The target is a YdaS family helix-turn-helix protein from Acetobacter orientalis. The site is mostly loop, taking in the N-terminal stretch and a patch near the other end of the chain, with a few helical residues alongside. Our binder is an antibody Fv, numbered sequentially along each chain. Every structure and binding change here is a computational prediction, not an observation.

The target sequence: MAFIALMIKPDLKRIIDLAGGRKAVADRLGVSVQAIGQWKSVPALRVCVVSEMAGLLPHQIRPDVFPAPTQQKGEAA

The starting design: VH: QVQLVQSGAEVKKPGASVKVSCKASGYTFTSYYINWVRQATGQGLEWMGGMKPKNGKTGYAQKFQGRVTMTTNTAISTAYMELSSLRSEDTAVYYCVRFRGGSDDDDNYNNDAPWGQGTLVTVSS VL: QSVLTQPPSASGTPGQRVTISCSGSSSNIGIFEVSWYQQLPGTAPKLLIYSNTFRASGVPDRFSGSKSGTSASLAIGGLQSEDEADYYCAAVDVDNSPELVFGGGTRLTVL

The predicted pose of the binder on its target:
């Protein structure tokens, strides 16, 4: 796991808001809004869907699970 | 009360290594990450890396990867930062810091972030 | 060039309110909490603000933090001469591998 992710976690509320809110995420994942409310972080199995919804990359919301892209990726939008 | 007490100032030549110590007291040393931040004279703060003493897991800033090693001796609650291949631009004050958060128990935040007093490392040619 | 951009200086007179900005991106301030540090001359930095808005232990309530989008701000109300210091914002950045990054610092002068 990436050291920084254990020290300081991403702002889960902000990530969920970027993804369209708890209801939008719950609807996409087929889970209840209350289940989203129990999260302390985006579950590893949900990261690809949630990052897509939020307009982020998987490593940006779970750097402890997903490696950063190569240096060439840092050039492009 | 939490204290981080660092080793004394060092003068080194280019190409040498330096190892700075940071002795912790007043808290459970193994439950918290310890980080290292440096500051060149008249300049800003630069994070170098950090580690978790419980499992020895480290994360280094890319700028220092390959030159920095962070270790601990948990028996004496002491963290170490070693920087190799020193050059003049490494002249700085080096701080250890226990940043807020990152404890094993997320529900028991500390609302402080104690810093060591700093260790001046001078690299002169 | 710092990943987090702060103005290099700020000033005010006693009693005034001063703000210090910290501009980042979606890979740092956009998704990670912001902290603020005060460094008095000749001393180690100390934590002022954590988790965007919360004051660290012992910090007077005239210090406040805020965050909007990819930017953060430190406000100092009722400015006092002892507030003359360097101020740094900090956040995790994940544009590449995770690193803690500091803003370039703002030197506050109390006139």
């Amino acid at each position: 796991m990436a050291f920084i992710a254990l020290m300081i976690k991403p702002d889960l509320k902000r990530i969920i808001d970027l993804a369209g809110g708890r209801k939008a995420v719950a609807d996409r994942l087929g889970v209840s809004v209350q289940a989203i409310g129990q999260w302390k972080s985006v579950p590893a199995l949900r990261v690809c869907v949630v990052s897509e919804m939020a307009g982020l990359l998987p490593h940006q919301i779970r750097p402890d699970v997903f490696p950063a892209p190569t240096q060439q990726k840092g050039e492009a939008a | 009360q939490v204290q981080l007490v660092q080793s004394g100032a060092e003068v080194k030549k280019p190409g040498a290594s330096v190892k700075v110590s940071c002795k912790a007291s007043g808290y459970t040393f193994t439950s918290y990450y310890i980080n290292w931040v440096r500051q060149a004279t008249g300049q800003g703060l630069e994070w170098m890396g950090g580690m978790k003493p419980k499992n020895g897991k480290t994360g280094y800033a890319q700028k220092f990867q390959g030159r920095v090693t962070m270790t601990t001796n948990t028996a004496i609650s002491t963290a170490y930062m070693e920087l190799s291949s020193l050059r003049s631009e490494d002249t700085a004050v080096y701080y250890c810091v226990r940043f807020r958060g990152g404890s094993d128990d997320d529900d028991n935040y500390n609302n402080d972030a104690p810093w060591g007093q700093g260790t001046l490392v001078t690299v002169s040619s | 060039q710092s990943v987090l951009t702060q103005p290099p200086s700020a000033s005010g007179t006693p009693g005034q309110r001063v703000t210090i900005s910290c501009s980042g991106s979606s890979s740092n301030i956009g998704i990670f909490e912001v902290s603020w540090y005060q460094q008095l001359p000749g001393t180690a930095p100390k934590l002022l603000i954590y988790s965007n808005t919360f004051r660290a232990s012992g910090v007077p309530d005239r210090f406040s933090g805020s965050k909007s989008g990819t930017s953060a701000s430190l406000a100092i109300g009722g400015l006092q001469s002892e507030d003359e210091a360097d101020y740094y914002c900090a956040a995790v950045d994940v544009d590449n591998s995770p690193e803690l990054v500091f803003g370039g610092g703002t030197r506050l002068t109390v006139l």

Each trial mutates the best design so far, which we call the reference. We begin with heavy F99V, in CDR-H3, where the phenylalanine rests against target Met7. The variant looks like a better binder in the prediction and becomes the reference. Valine still meets Met7, but the binder repositions: heavy Gly102 loses its backbone hydrogen bond to that residue, heavy Asn110 makes one, and heavy Tyr109 reaches target Lys9. The smaller side chain probably permits a better overall seating.

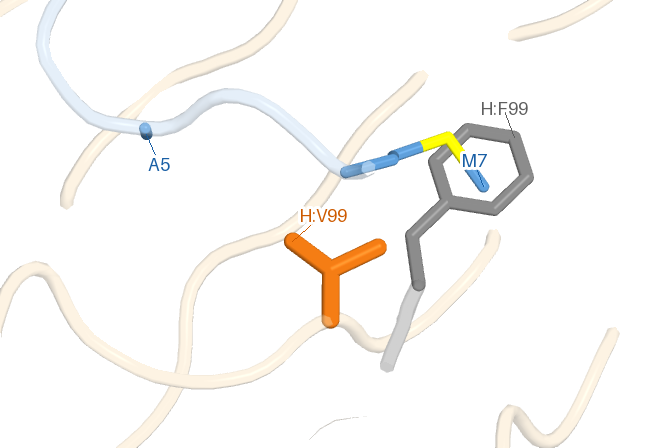
Heavy F99V by target Ala5 and Met7, with the old binder laid onto the new pose, the old side chain gray, the new one orange and target residues blue. The close-ups each come from a single predicted structure, whose polar contacts are dashed; a bond that most other predictions lack is treated as absent in the text.

Next is heavy R100K, at a CDR-H3 arginine with no stable target contact. The computed result is near parity, so the reference stays. Lysine makes no lasting contact either, and keeps the charge, which may be why little changes.

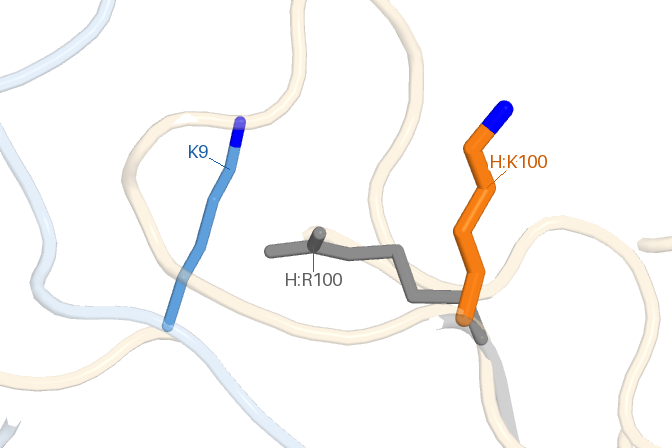
Heavy R100K, with target Lys9.

Light E33D shortens a CDR-L1 glutamate that lies against target Lys9 and Asp11, with a backbone hydrogen bond to Lys9. It confers diminished predicted binding and is dropped. Aspartate keeps that bond and forms a salt bridge to Lys9, but sits close to Asp11. Repulsion and lost packing plausibly outweigh the bridge.

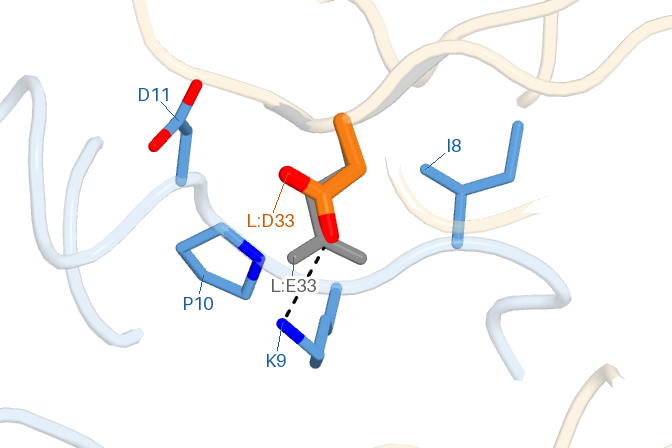
Light E33D, with target Lys9 and Asp11.

Next door, light F32L replaces a ring that contacts target Lys9, Pro10 and Pro63. The prediction is a loss in affinity, and we keep phenylalanine. Leucine reaches only Pro10, suggesting that a broad aromatic face is needed to span both prolines.

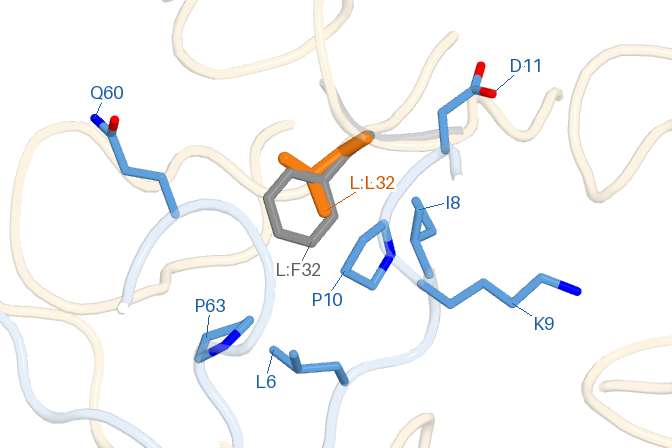
Light F32L, with target Lys9, Pro10 and Pro63.

Heavy M51L changes a CDR-H2 methionine that grazes target Phe3. The mutation roughly preserves modelled binding and is not adopted. Leucine only brushes Phe3 and Ala5, so this position seems peripheral.

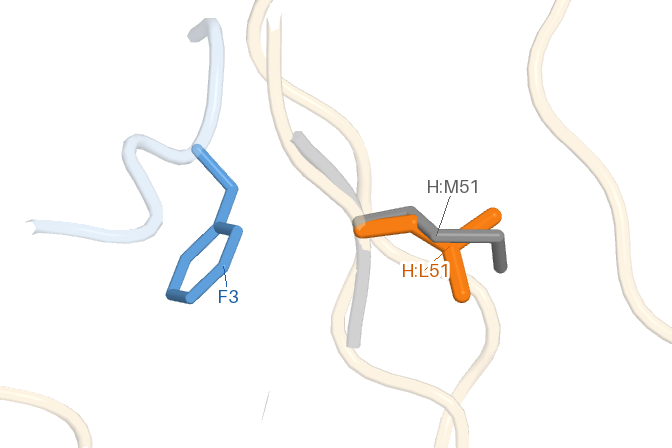
Heavy M51L, with target Phe3.

Heavy M51Q puts a polar side chain in that same spot beside Phe3. This variant looks neither better nor worse in the model, and methionine stays. Glutamine just skims target Ala5, and polarity apparently matters little with so little contact.

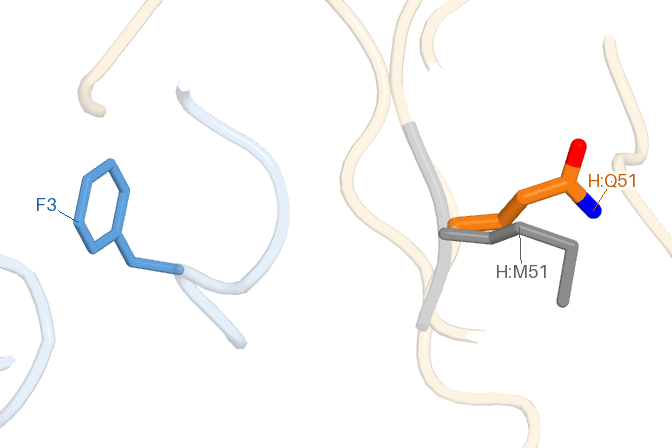
Heavy M51Q, with target Phe3.

Now to CDR-L3 and light V94I. The valine leans on target Gln60, and its backbone hydrogen-bonds to target His59. The computed result is a loss relative to the reference, which stands. Isoleucine still touches Gln60, but the His59 bond goes, as does the contact between light Pro98 and target Pro63. Extra bulk may push the loop away.

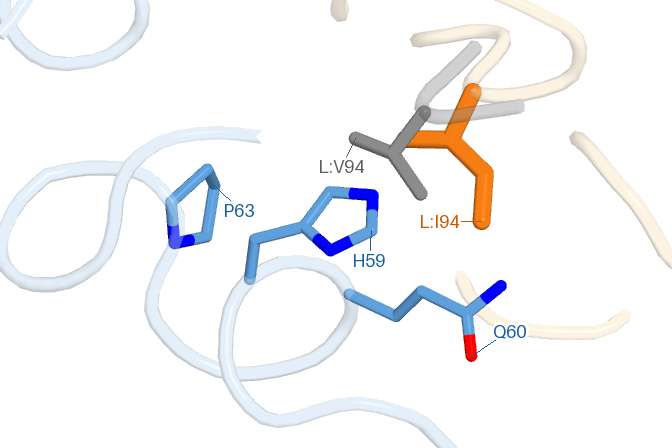
Light V94I, with target His59, Gln60 and Pro63.

We then pair heavy Y109D with light L100K. The tyrosine contacts target Lys9, and the leucine lies against target Met7 and Ile8. Together they greatly diminish predicted binding and are discarded. The model cannot place this variant reliably, so we have no new contacts to read. Putting a charge against hydrophobic residues is a plausible cost, but neither mutation is tested alone.

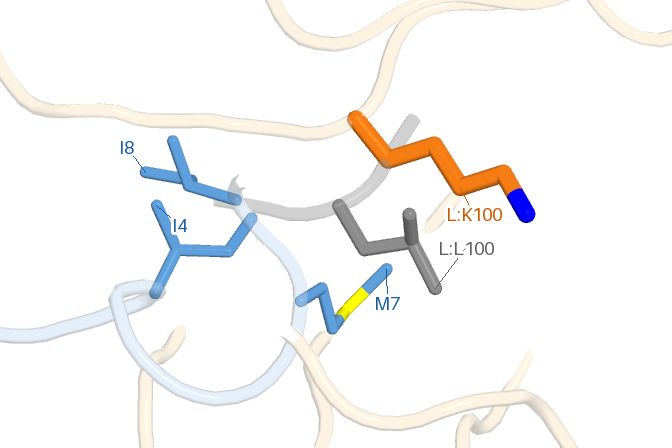
Light L100K, with target Ile4, Met7 and Ile8.

Heavy K57M replaces a CDR-H2 lysine that only skims target Phe3. Predicted affinity is about unchanged, and the reference holds. Methionine makes fuller contact with Phe3, evidently to little benefit.

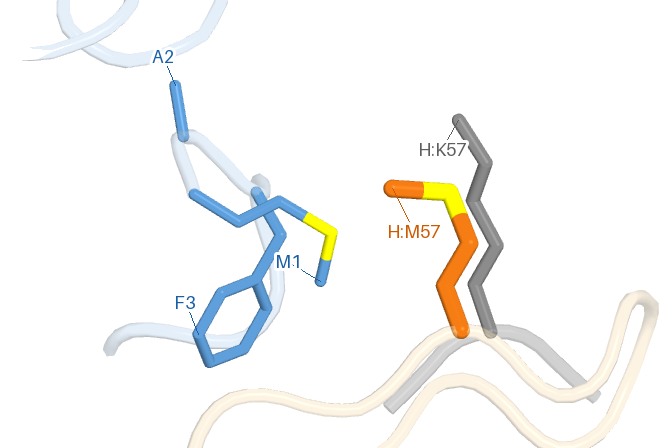
Heavy K57M, with target Met1, Ala2 and Phe3.

Light V94S returns to the valine that meets target His59 and Gln60. The mutation tightens modelled binding and joins the reference. Serine keeps the backbone bond to His59 and adds a hydrogen bond to Gln60, while light Pro98 settles against His59. A small hydroxyl side chain seems to suit this tight, polar spot.

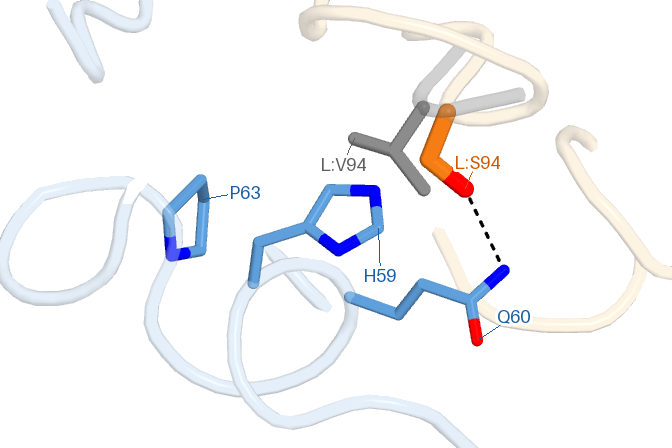
Light V94S, with target His59, Gln60 and Pro63.

Heavy G102A adds a methyl group to a CDR-H3 glycine that now has no persistent target contact. The variant is predicted to bind much like the reference, so we leave it behind. Alanine only grazes target Asp64, probably too lightly to matter.

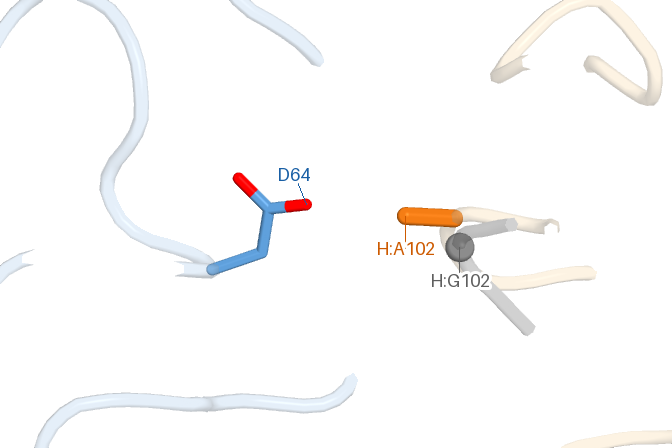
Heavy G102A, with target Asp64.

Heavy K52D and heavy G59H come together, at CDR-H2 positions that each brush target Phe3. The computed result is near parity, and neither is kept. Both new residues contact Phe3, and the histidine also reaches target Ile4 and Leu6. Light Asn96, however, loses its backbone bond to target His59, so gains and losses may cancel.

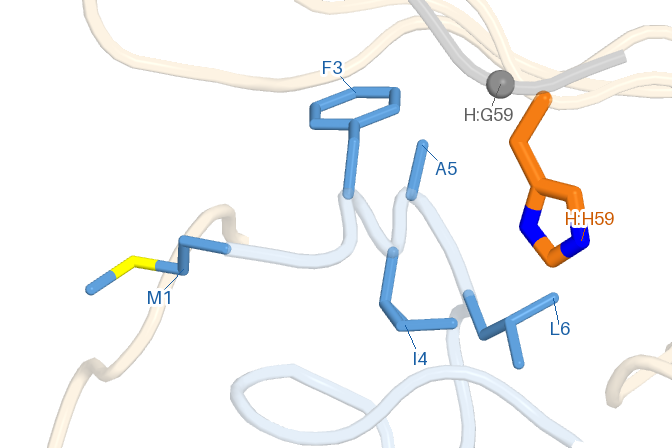
Heavy G59H, with target Phe3, Ile4 and Leu6.

Next we combine heavy K57V with light A91M. In this reference the lysine skims target Met1 and Ala2, and the CDR-L3 alanine skims target Ile8. The pair confers improved predicted binding, and both are carried forward. Valine nestles against target Ala2 and Ile4, while methionine still only grazes Ile8. Heavy Tyr33 gains Ile4 and light Phe32 gains Ile8, although light Gly30 loses a hydrogen bond to target Arg14. Better hydrophobic packing is a likely reason, but we cannot credit either mutation alone.

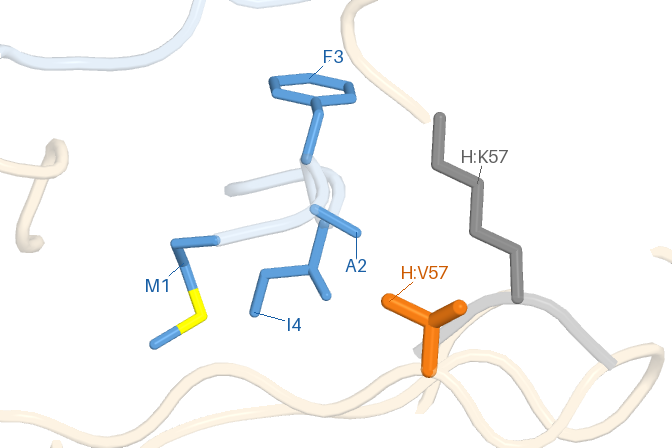
Heavy K57V, with target Met1, Ala2 and Ile4.

Light S94M replaces the serine that hydrogen-bonds to target His59 and Gln60. The prediction is a large loss in affinity, so serine stays. Methionine touches Gln60 but makes neither bond, and the binder moves, separating light Ile31 from Gln60 and light Ser35 from target Ile8. As with isoleucine, the side chain is probably too large.

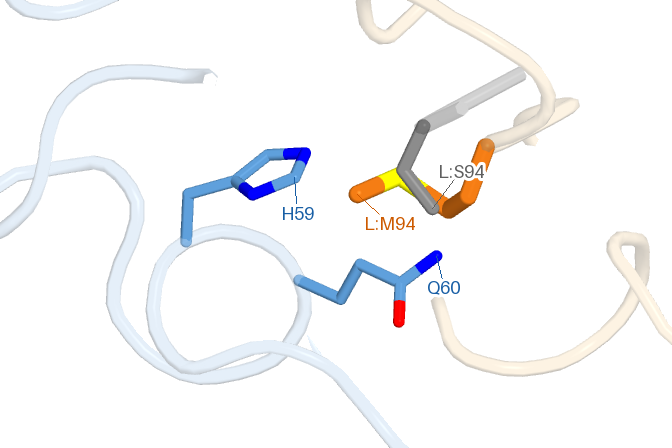
Light S94M, with target His59 and Gln60.

Light S94Y changes that same hydrogen-bonding serine, together with light S97N, whose serine brushes target Ala68. The pair greatly loosens modelled binding and is rejected. Tyrosine contacts target Ala5, His59 and Pro63 without the hydrogen bonds, asparagine finds no steady partner, and the binder is displaced. Crowding at position 94 would fit the other trials, though the asparagine may contribute.

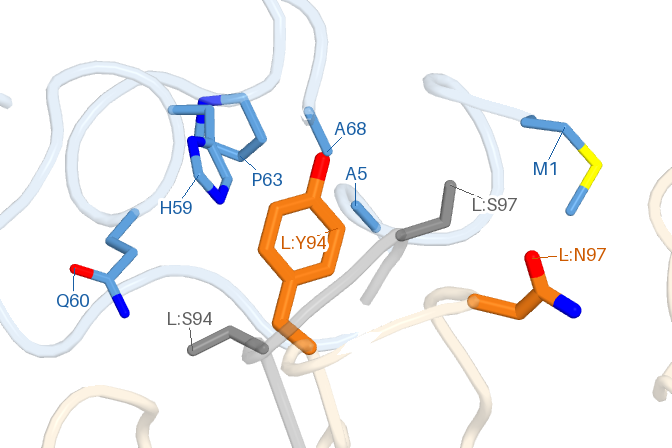
Light S94Y and S97N, with target His59, Gln60, Pro63 and Ala68.

The best design overall carries heavy F99V and K57V with light V94S and A91M. It is predicted to bind far better than the start, and the model is confident of its interface.

Its sequence: VH: QVQLVQSGAEVKKPGASVKVSCKASGYTFTSYYINWVRQATGQGLEWMGGMKPKNGVTGYAQKFQGRVTMTTNTAISTAYMELSSLRSEDTAVYYCVRVRGGSDDDDNYNNDAPWGQGTLVTVSS VL: QSVLTQPPSASGTPGQRVTISCSGSSSNIGIFEVSWYQQLPGTAPKLLIYSNTFRASGVPDRFSGSKSGTSASLAIGGLQSEDEADYYCAMVDSDNSPELVFGGGTRLTVL

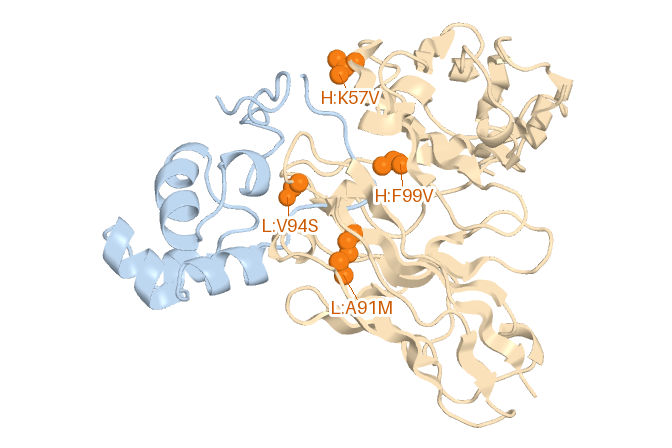
The final complex, with the target pale blue, the binder pale orange and side chains that differ from the start as orange spheres.

So what does this target want? The predictions favor hydrophobic cover for its N-terminal stretch: heavy Tyr33 and Val57 at Ile4, heavy Trp47 at Leu6, a compact heavy Val99 at Met7, and light Leu100 across Met7 and Ile8. In CDR-L1 they favor aromatic Phe32 spanning target Pro10 and Pro63, and the longer acid, Glu33, beside target Lys9. Target Asp11 takes polar partners in light Asn52 and Lys67. At target His59 and Gln60, they favor a small, hydrogen-bonding residue at light 94.

They argue against bulk at light 94, shorter side chains at light 32 and 33, and introducing charges at heavy 109 and light 100 together. Extra contact with target Phe3 brings little predicted reward.